# A nanobody interface with ribosomal protein uS9

The starting design is a 119-residue nanobody modelled against uS9, a protein of the small ribosomal subunit. All structures and effects on binding described here are computed predictions, not measurements. Numbering runs sequentially along each chain and follows no antibody scheme.

Target sequence: MIAVKKDKINGDALGTGRRKSSVARVRVRPGSGKITINGKSIEEYFVNDQHRYAITETLEAAGLTESVDLLIRVSGGGMTGQAGAVRMGLARALCSHDEALHDPMREGSFLTRDSRMKERKKPGLRGARRGVQFSKR

Starting nanobody: QVKLQESGGGLVQPGGSLRLSCASSVPIRRLFLMGWYRQAPGKQRELVAGIFGGGFTYYADSVKGRFTISRDDAKNTVFLQMNSLTTEDTAVYYCNARIFDPPGLNEYWGQGTQVTVSS

Folding the sequences together gives this model.
């Protein structure tokens, strides 16, 4: 496999993700943490905390929560499938033209279509204190 | 502009250890991914170990259990501890960093440090 190169281009890092019938096209650019989905903020578009967490978890793991902006277009399927598609597209944008990053991103669970999802955040619940966040199938 | 400076390479016998360092001109917390690639003669450069800005680490299968990547944010330095070295680990080791700075995702390389494992 060819070692990396990369990078960059005079523009956004791009990725496309799919989950069931949902397709997401994700652009990542330097910024301050703004996430725009189909013209809306992430809180306006994904009212469910777990759907938002599927996206923000990837940014937190990568250390990018306050250093990039995301511009996302997503369509098809329901909101859960769309959230998964966005997560996959974001992970692929972060790999951006560099096959050497695919294994690291997969091992960090950025490229799996895991539903995280093992656990949803609820008032008064901290999830499984050990094994937090986990995953299931 | 990020500048990376490696140190710590050298000649070591099989079974020995070396510790590589990579000093960064910017805080490591600003980097998306920082890590080590290596390239042996006649082979493609491969990612050996990396640490993401959020703290997750990655290791290639060939070095798991023997190599450990770590960082010291106060010193802006990433370390690669290499134990139980074999001749298969002989290569030039390069520090690499990726950061989202305008206009987008940029990649920076150190100049490389030679690691030679020979009896």

The binder's Phe32 (CDR1) and Phe100 (CDR3) meet a nonpolar target surface around Leu64 and Leu94. In CDR2, Phe52, Phe56 and Tyr58 cover parts of the target stretch from Asp103 to Phe110. The target's Asp98 forms a salt bridge with binder Arg98 and also lies near the like-charged binder Glu107. Each new design modifies the best so far, called the working design.

## The aromatic contacts and surrounding loops

Y59E and F100I, placed together in the starting design, shift predicted binding unfavorably. Binder Tyr59 in CDR2 has no consistent contact, whereas Phe100 lies against the target's Ala13, Val28, Leu64, Val68 and Leu94. Isoleucine may be too small to span this patch, but the variant cannot be placed reliably, and neither replacement is tested alone.

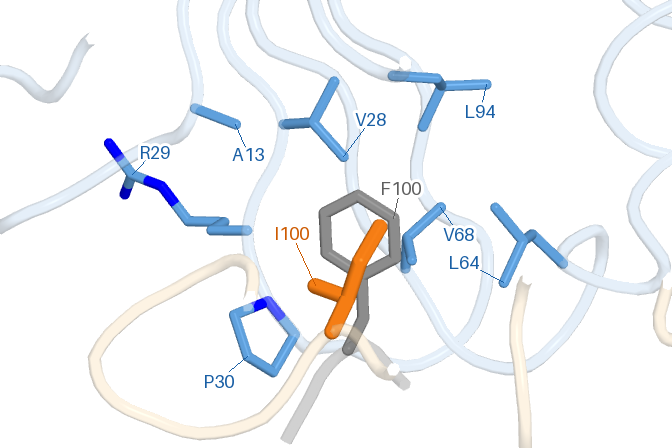
F100I near target Val28, Leu64, Val68 and Leu94, with the old side chain gray, the new one orange and target residues blue. Each close-up shows one of several predicted models, with close polar atoms joined by dashes; the text goes by what most predictions agree on, which may be fewer bonds.

Predicted affinity following F56M and P103Q turns out lower. The binder's Phe56 rests against target Phe110, a contact that the flexible methionine does not keep. In CDR3, Gln103 is as peripheral as the proline, only brushing target Gly11. The binder also shifts, bringing its Phe52 against target Cys95, so the loss need not have a single local cause.

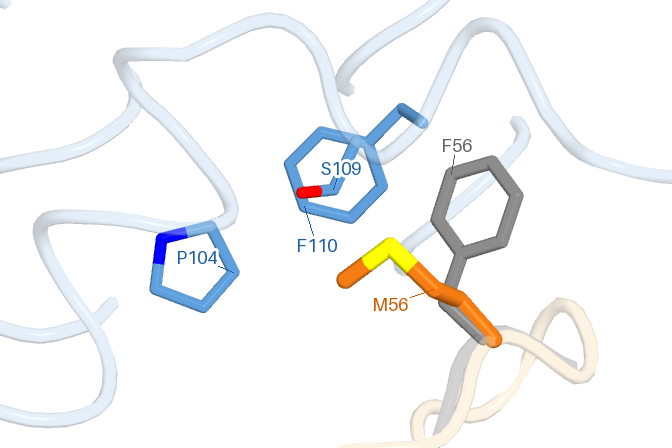
F56M near target Pro104, Ser109 and Phe110, with the old binder laid onto the new pose.

The combination L33D, Y58S, Y59T and E107R is likely to be strongly detrimental to binding. No dependable arrangement of the complex emerges. Aspartate puts a charge where binder Leu33 meets target Leu101, and serine removes the ring covering target Asp103, Pro104 and Glu107. Arginine at binder position 107 could in principle complement target Asp98, but any benefit is hidden among the other changes.

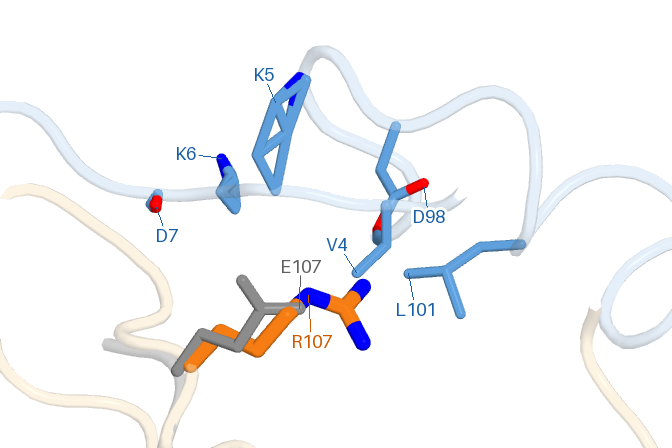
E107R near target Val4, Asp7 and Asp98, overlaid on the earlier pose.

With Y59R and G104Y in place, the binder is predicted to underperform the working design. Its position becomes uncertain. Binder Tyr59 has no regular contact to lose, while Gly104 in CDR3 skims target Gly11 and Pro30. A tyrosine there may crowd the target or restrict a turn that needs glycine's flexibility.

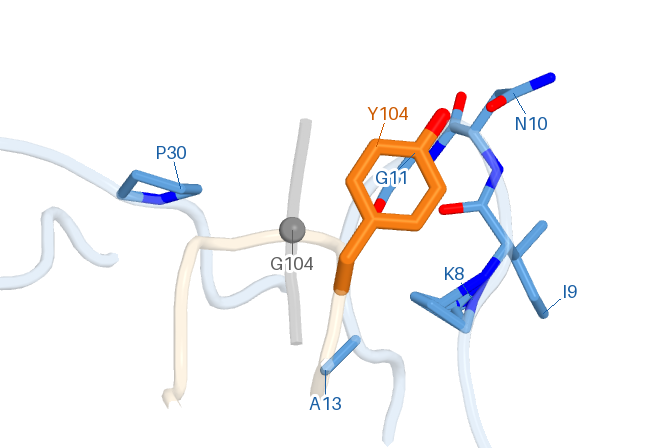
G104Y near target Ile9, Gly11 and Pro30, overlaid on the earlier pose.

F32S and G54K shift predicted binding sharply for the worse. The model no longer settles on a pose. Serine cannot reproduce the nonpolar contact of binder Phe32 with target Ala62, Leu64 and Leu94. Lysine adds a long, charged chain where binder Gly54 passes close to target residues 60 to 63. Either could be responsible.

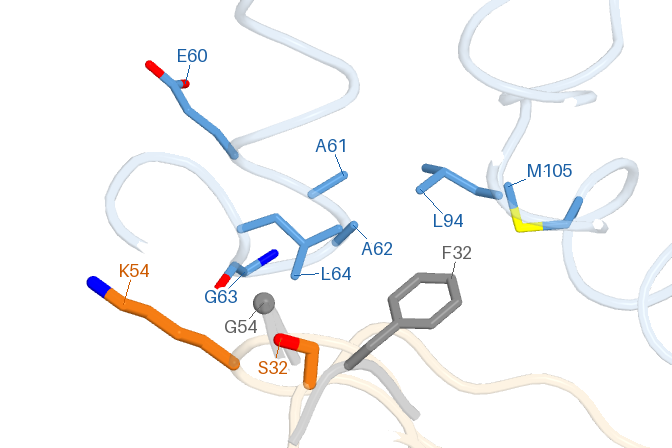
F32S and G54K near target Ala62, Gly63, Leu64 and Leu94, overlaid on the earlier pose.

Computed affinity following F52T, G53V, F100R and L105R is much lower. The binder loses the Phe52 ring that meets target Pro104, Met105 and Phe110, and its small Gly53 becomes branched. Arginines replace Phe100 and the lightly engaged Leu105, both near target Leu94. Charge beside nonpolar surface is plausibly costly, though the complex is too uncertain to show this.

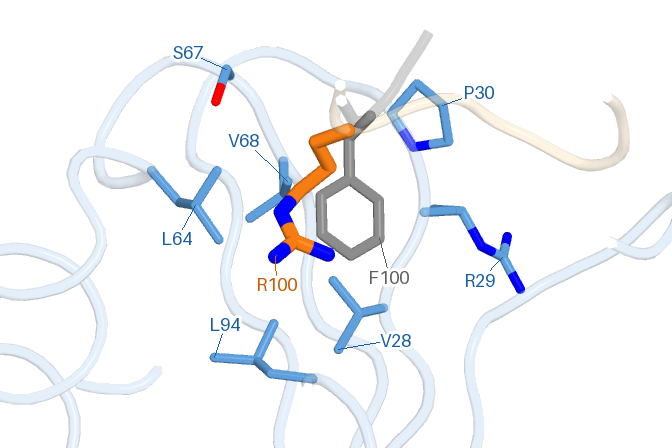
F100R near target Val28, Leu64, Val68 and Leu94, overlaid on the earlier pose.

F100R with P102L is expected to be highly detrimental. This design also lacks a trustworthy pose. Arginine again faces the nonpolar patch, while leucine removes the rigid binder proline that sits against target Pro30. None of the designs so far is carried forward.

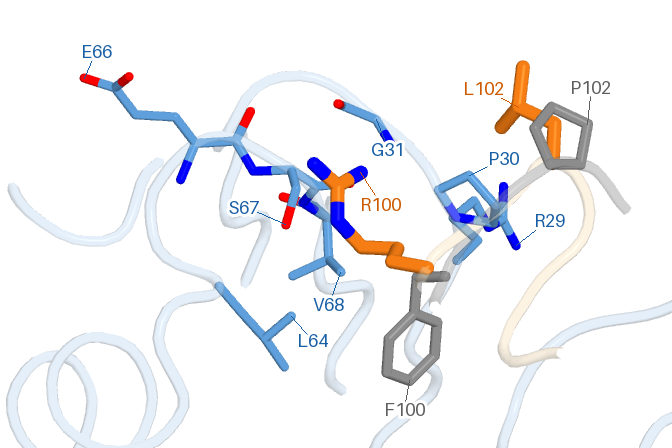
F100R and P102L near target Pro30, Leu64 and Val68, overlaid on the earlier pose.

## The rim of the interface

With L31Q and F56K in place, the binder outperforms the starting design in prediction. In CDR1, Gln31 just reaches target Ala62, where leucine had no lasting contact. Binder Lys56 lies against target Gly108 instead of Phe110, and binder Phe32 gains target Met105. Position 56 thus appears not to require a ring and may suit a long side chain with a polar tip. This becomes the working design.

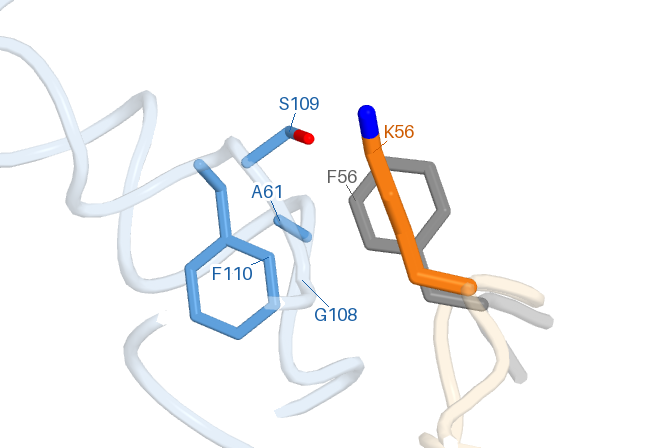
F56K near target Ala61, Gly108 and Phe110.

R30G and P103F move predicted binding strongly in the unfavorable direction. Binder Arg30 has no stable partner, and the glycine merely grazes target Gly63 and Leu64. Phe103 likewise only skims target Lys6 and Gly11. Binder Gly53 gains a backbone hydrogen bond to target Ala62, but binder Pro102 loses its contact with target Pro30. These small differences do not explain so large a loss.

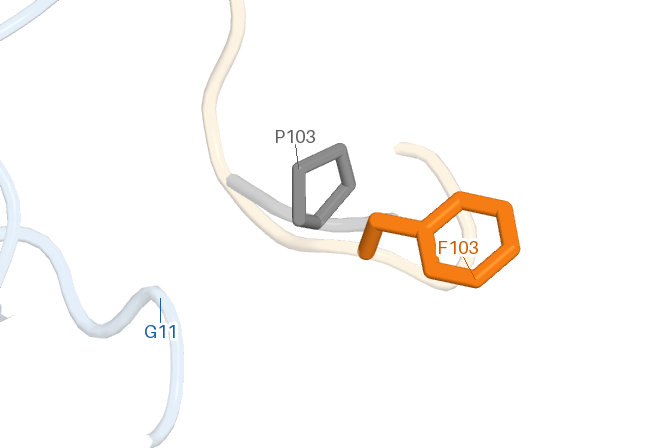
P103F near target Gly11.

## The nonpolar patch, Asp98 and the neighboring helices

Predicted affinity following F100W and E107Q turns out higher. Binder Trp100 keeps all of the phenylalanine's partners and extends to target Arg29 and Pro30. Binder Gln107 replaces a like-charge approach to target Asp98 with a hydrogen bond. Binder Phe32 and Leu33 also gain target Leu101 and Pro104, respectively. Broader coverage and relief of repulsion probably both help, and both replacements enter the working design.

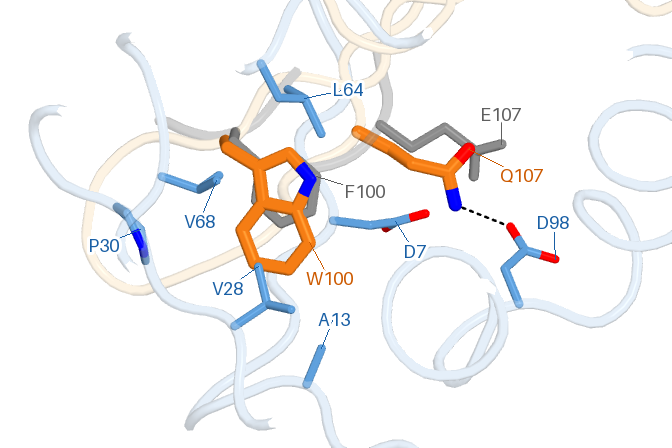
F100W and E107Q near target Val28, Pro30, Leu64 and Asp98.

Y58L with G104Y is likely to be very detrimental relative to the working design. The binder cannot be positioned with any certainty. Leucine lacks the flat ring that Tyr58 lays across target Asp103, Pro104 and Glu107, and tyrosine again adds bulk at binder Gly104, close to target Ile9 and Pro30. Each position has now changed in two losing designs, though never alone.

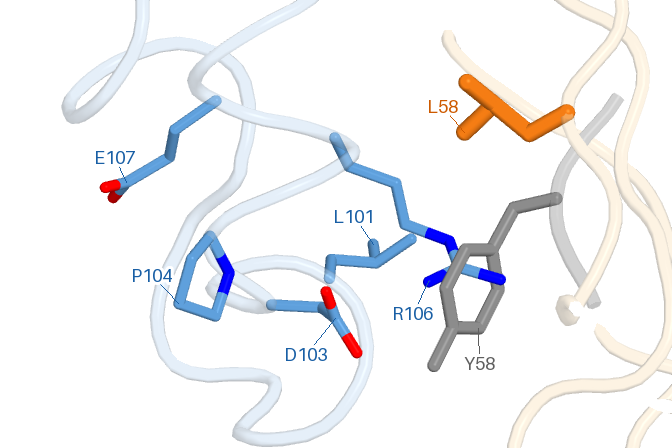
Y58L near target Asp103, Pro104 and Glu107.

With G53A and P102Y in place, the binder is predicted to fall far short of the working design. Binder Ala53 presses against target Gly63, while Tyr102 retains only a trace of the proline's contact with target Pro30. Binder Phe32 loses target Leu94, and binder Leu33 loses target Pro104. This suggests that added bulk in one or both loops disturbs the seating of CDR1.

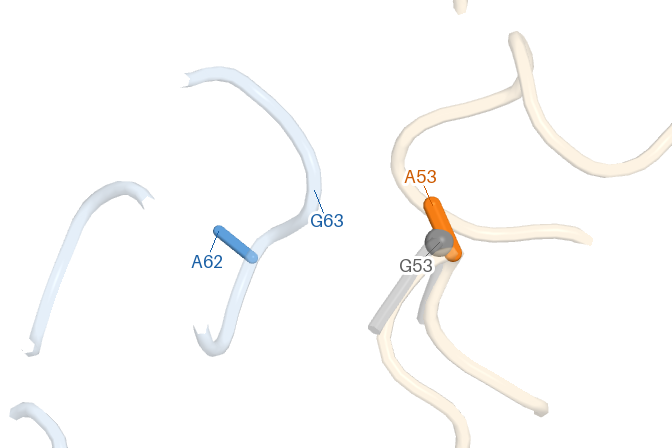
G53A near target Ala62 and Gly63.

Y59N and R98H shift predicted binding favorably. Binder Asn59, like the tyrosine, only brushes target Glu107. In CDR3, His98 trades the salt bridge with target Asp98 for a hydrogen bond and stays against target Leu101, which binder Leu33 now also contacts. The compact histidine may fit better beside that leucine, and the salt bridge appears dispensable. Both replacements are retained.

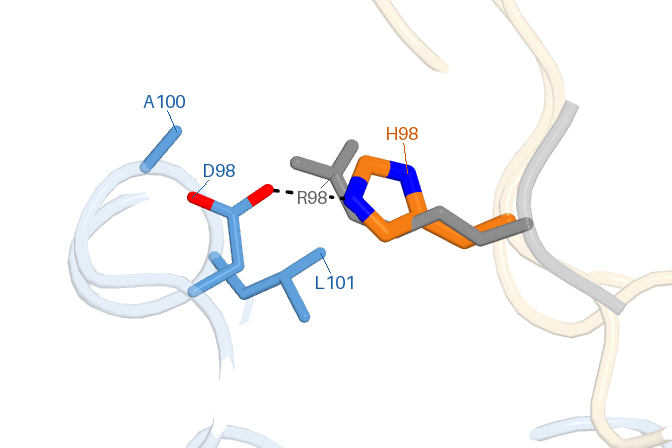
R98H near target Asp98, Ala100 and Leu101.

## CDR3 and the target's N-terminal strand

Modelled affinity following Q31V, P103Y, L105Y and Q107N is higher. Binder Val31 and Tyr103 remain marginal. Tyr105, however, lies against target Ile9, His97, Asp98 and Leu101, where leucine made only glancing contacts, and forms a backbone hydrogen bond with Ile9. Binder Asn107 keeps the hydrogen bond to target Asp98 and adds a backbone bond to target Asp7. CDR3 thus seems to pair with the target's N-terminal strand, the most plausible source of the gain.

Elsewhere, binder Arg30 gains a salt bridge with target Glu66, binder Tyr108 meets target Lys6, and binder Trp100 exchanges target Leu94 for His97. Binder His98 loses its hydrogen bond, and Lys56 loses a contact it had acquired with target Phe110. All four replacements join the working design.

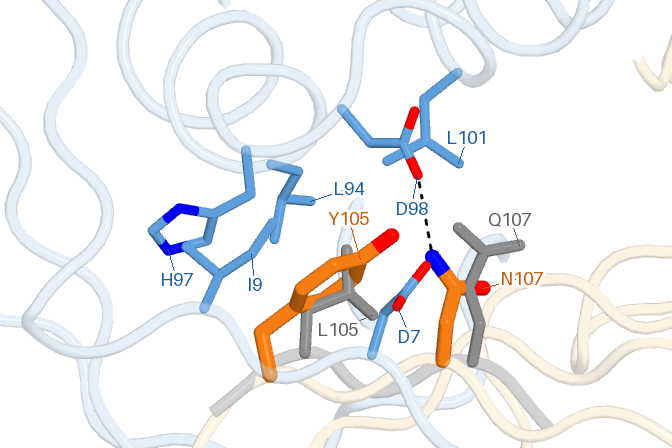
L105Y and Q107N near target Asp7, Ile9, His97, Asp98 and Leu101.

## CDR2 and CDR3 on either side of Leu64

H98I with W100L is expected to be severely detrimental. No credible pose is found. Binder His98 loses the ring that sits against target Leu101, and leucine offers far less surface than Trp100 to the patch around target Val28 and Leu64. As with isoleucine earlier, nonpolar character alone seems insufficient at position 100.

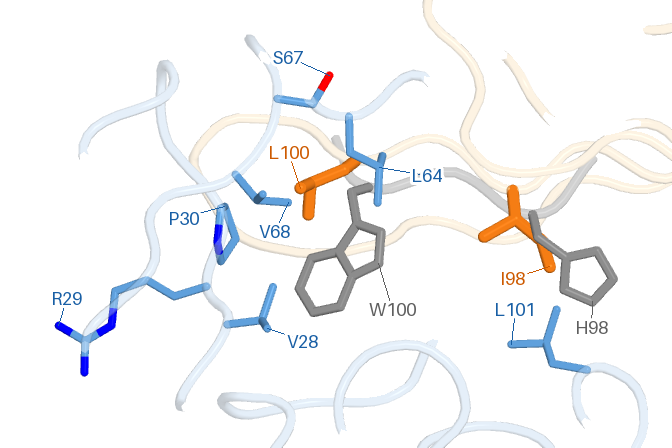
W100L and H98I near target Val28, Leu64, Val68 and Leu101, overlaid on the earlier pose.

With G55D and K56R in place, the binder roughly matches the working design in prediction. Binder Asp55, like glycine, hardly engages target Ala61. Arg56 preserves the lysine's hydrogen bond to the backbone of target Gly108, and adds a salt bridge with target Glu57 and contacts with Ala61 and Phe110. These additions bring no clear net benefit, and the pair is not kept.

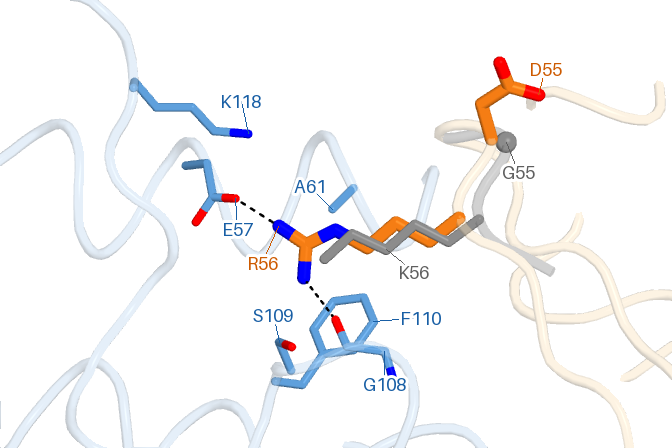
K56R and G55D near target Glu57, Ala61, Gly108 and Phe110.

W100F and N107E, which restore two starting residues, shift predicted binding heavily for the worse. Binder Phe100 regains target Leu94 but gives up Arg29 and His97. Binder Glu107 loses the hydrogen bonds to target Asp7 and Asp98 and again puts a negative charge beside the latter. Binder Tyr37 and His98 gain contacts with that aspartate, but Tyr105 loses it, and both Tyr105 and Phe32 lose target Leu101. The result supports the earlier changes at these positions without separating their contributions.

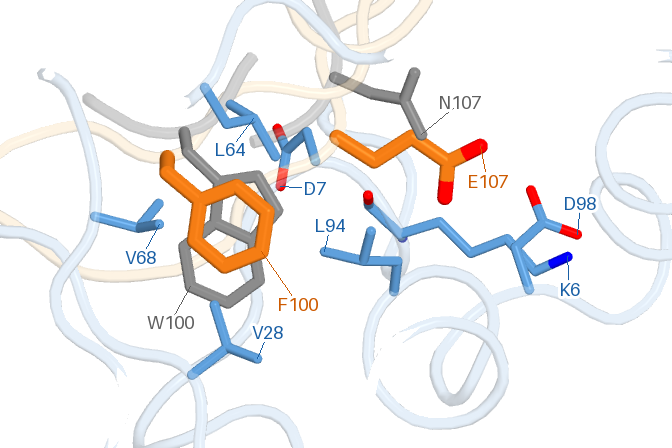
W100F and N107E near target Asp7, Val28, Leu64 and Asp98.

## The complete interface

The best design carries L31V, F56K, Y59N, R98H, F100W, P103Y, L105Y and E107N relative to the start. It is predicted to bind far better, with a confidently modelled interface.

Final nanobody: QVKLQESGGGLVQPGGSLRLSCASSVPIRRVFLMGWYRQAPGKQRELVAGIFGGGKTYNADSVKGRFTISRDDAKNTVFLQMNSLTTEDTAVYYCNAHIWDPYGYNNYWGQGTQVTVSS

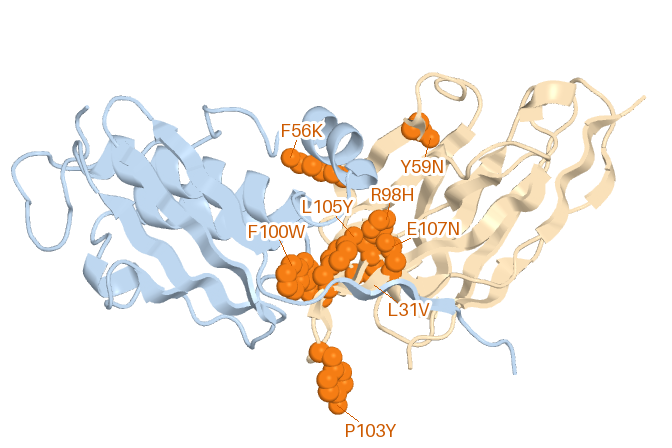
The final complex, with the target pale blue, the binder pale orange and the changed side chains as orange spheres.

The predictions favor a large aromatic residue, preferably tryptophan, at binder position 100, over the target's Val28, Pro30, Leu64 and Val68. They favor binder Phe32, Leu33, Phe52 and Tyr58 against the target's helical surfaces, with His98 and Tyr105 around target Leu101. A neutral amide at binder position 107 suits target Asp98, and backbone bonds from binder residues 105, 107 and 109 engage the target's N-terminal strand. At the rim, a long basic side chain at binder position 56 suits the backbone of target Gly108.

The predictions disfavor aliphatic or charged residues at binder position 100, an acid facing target Asp98, and loss of the rings at binder positions 32, 52 and 58. They also argue against added bulk at binder Gly53, Gly54 and Gly104, and against replacing Pro102. Because every design combines replacements, these preferences remain inferences about the individual positions.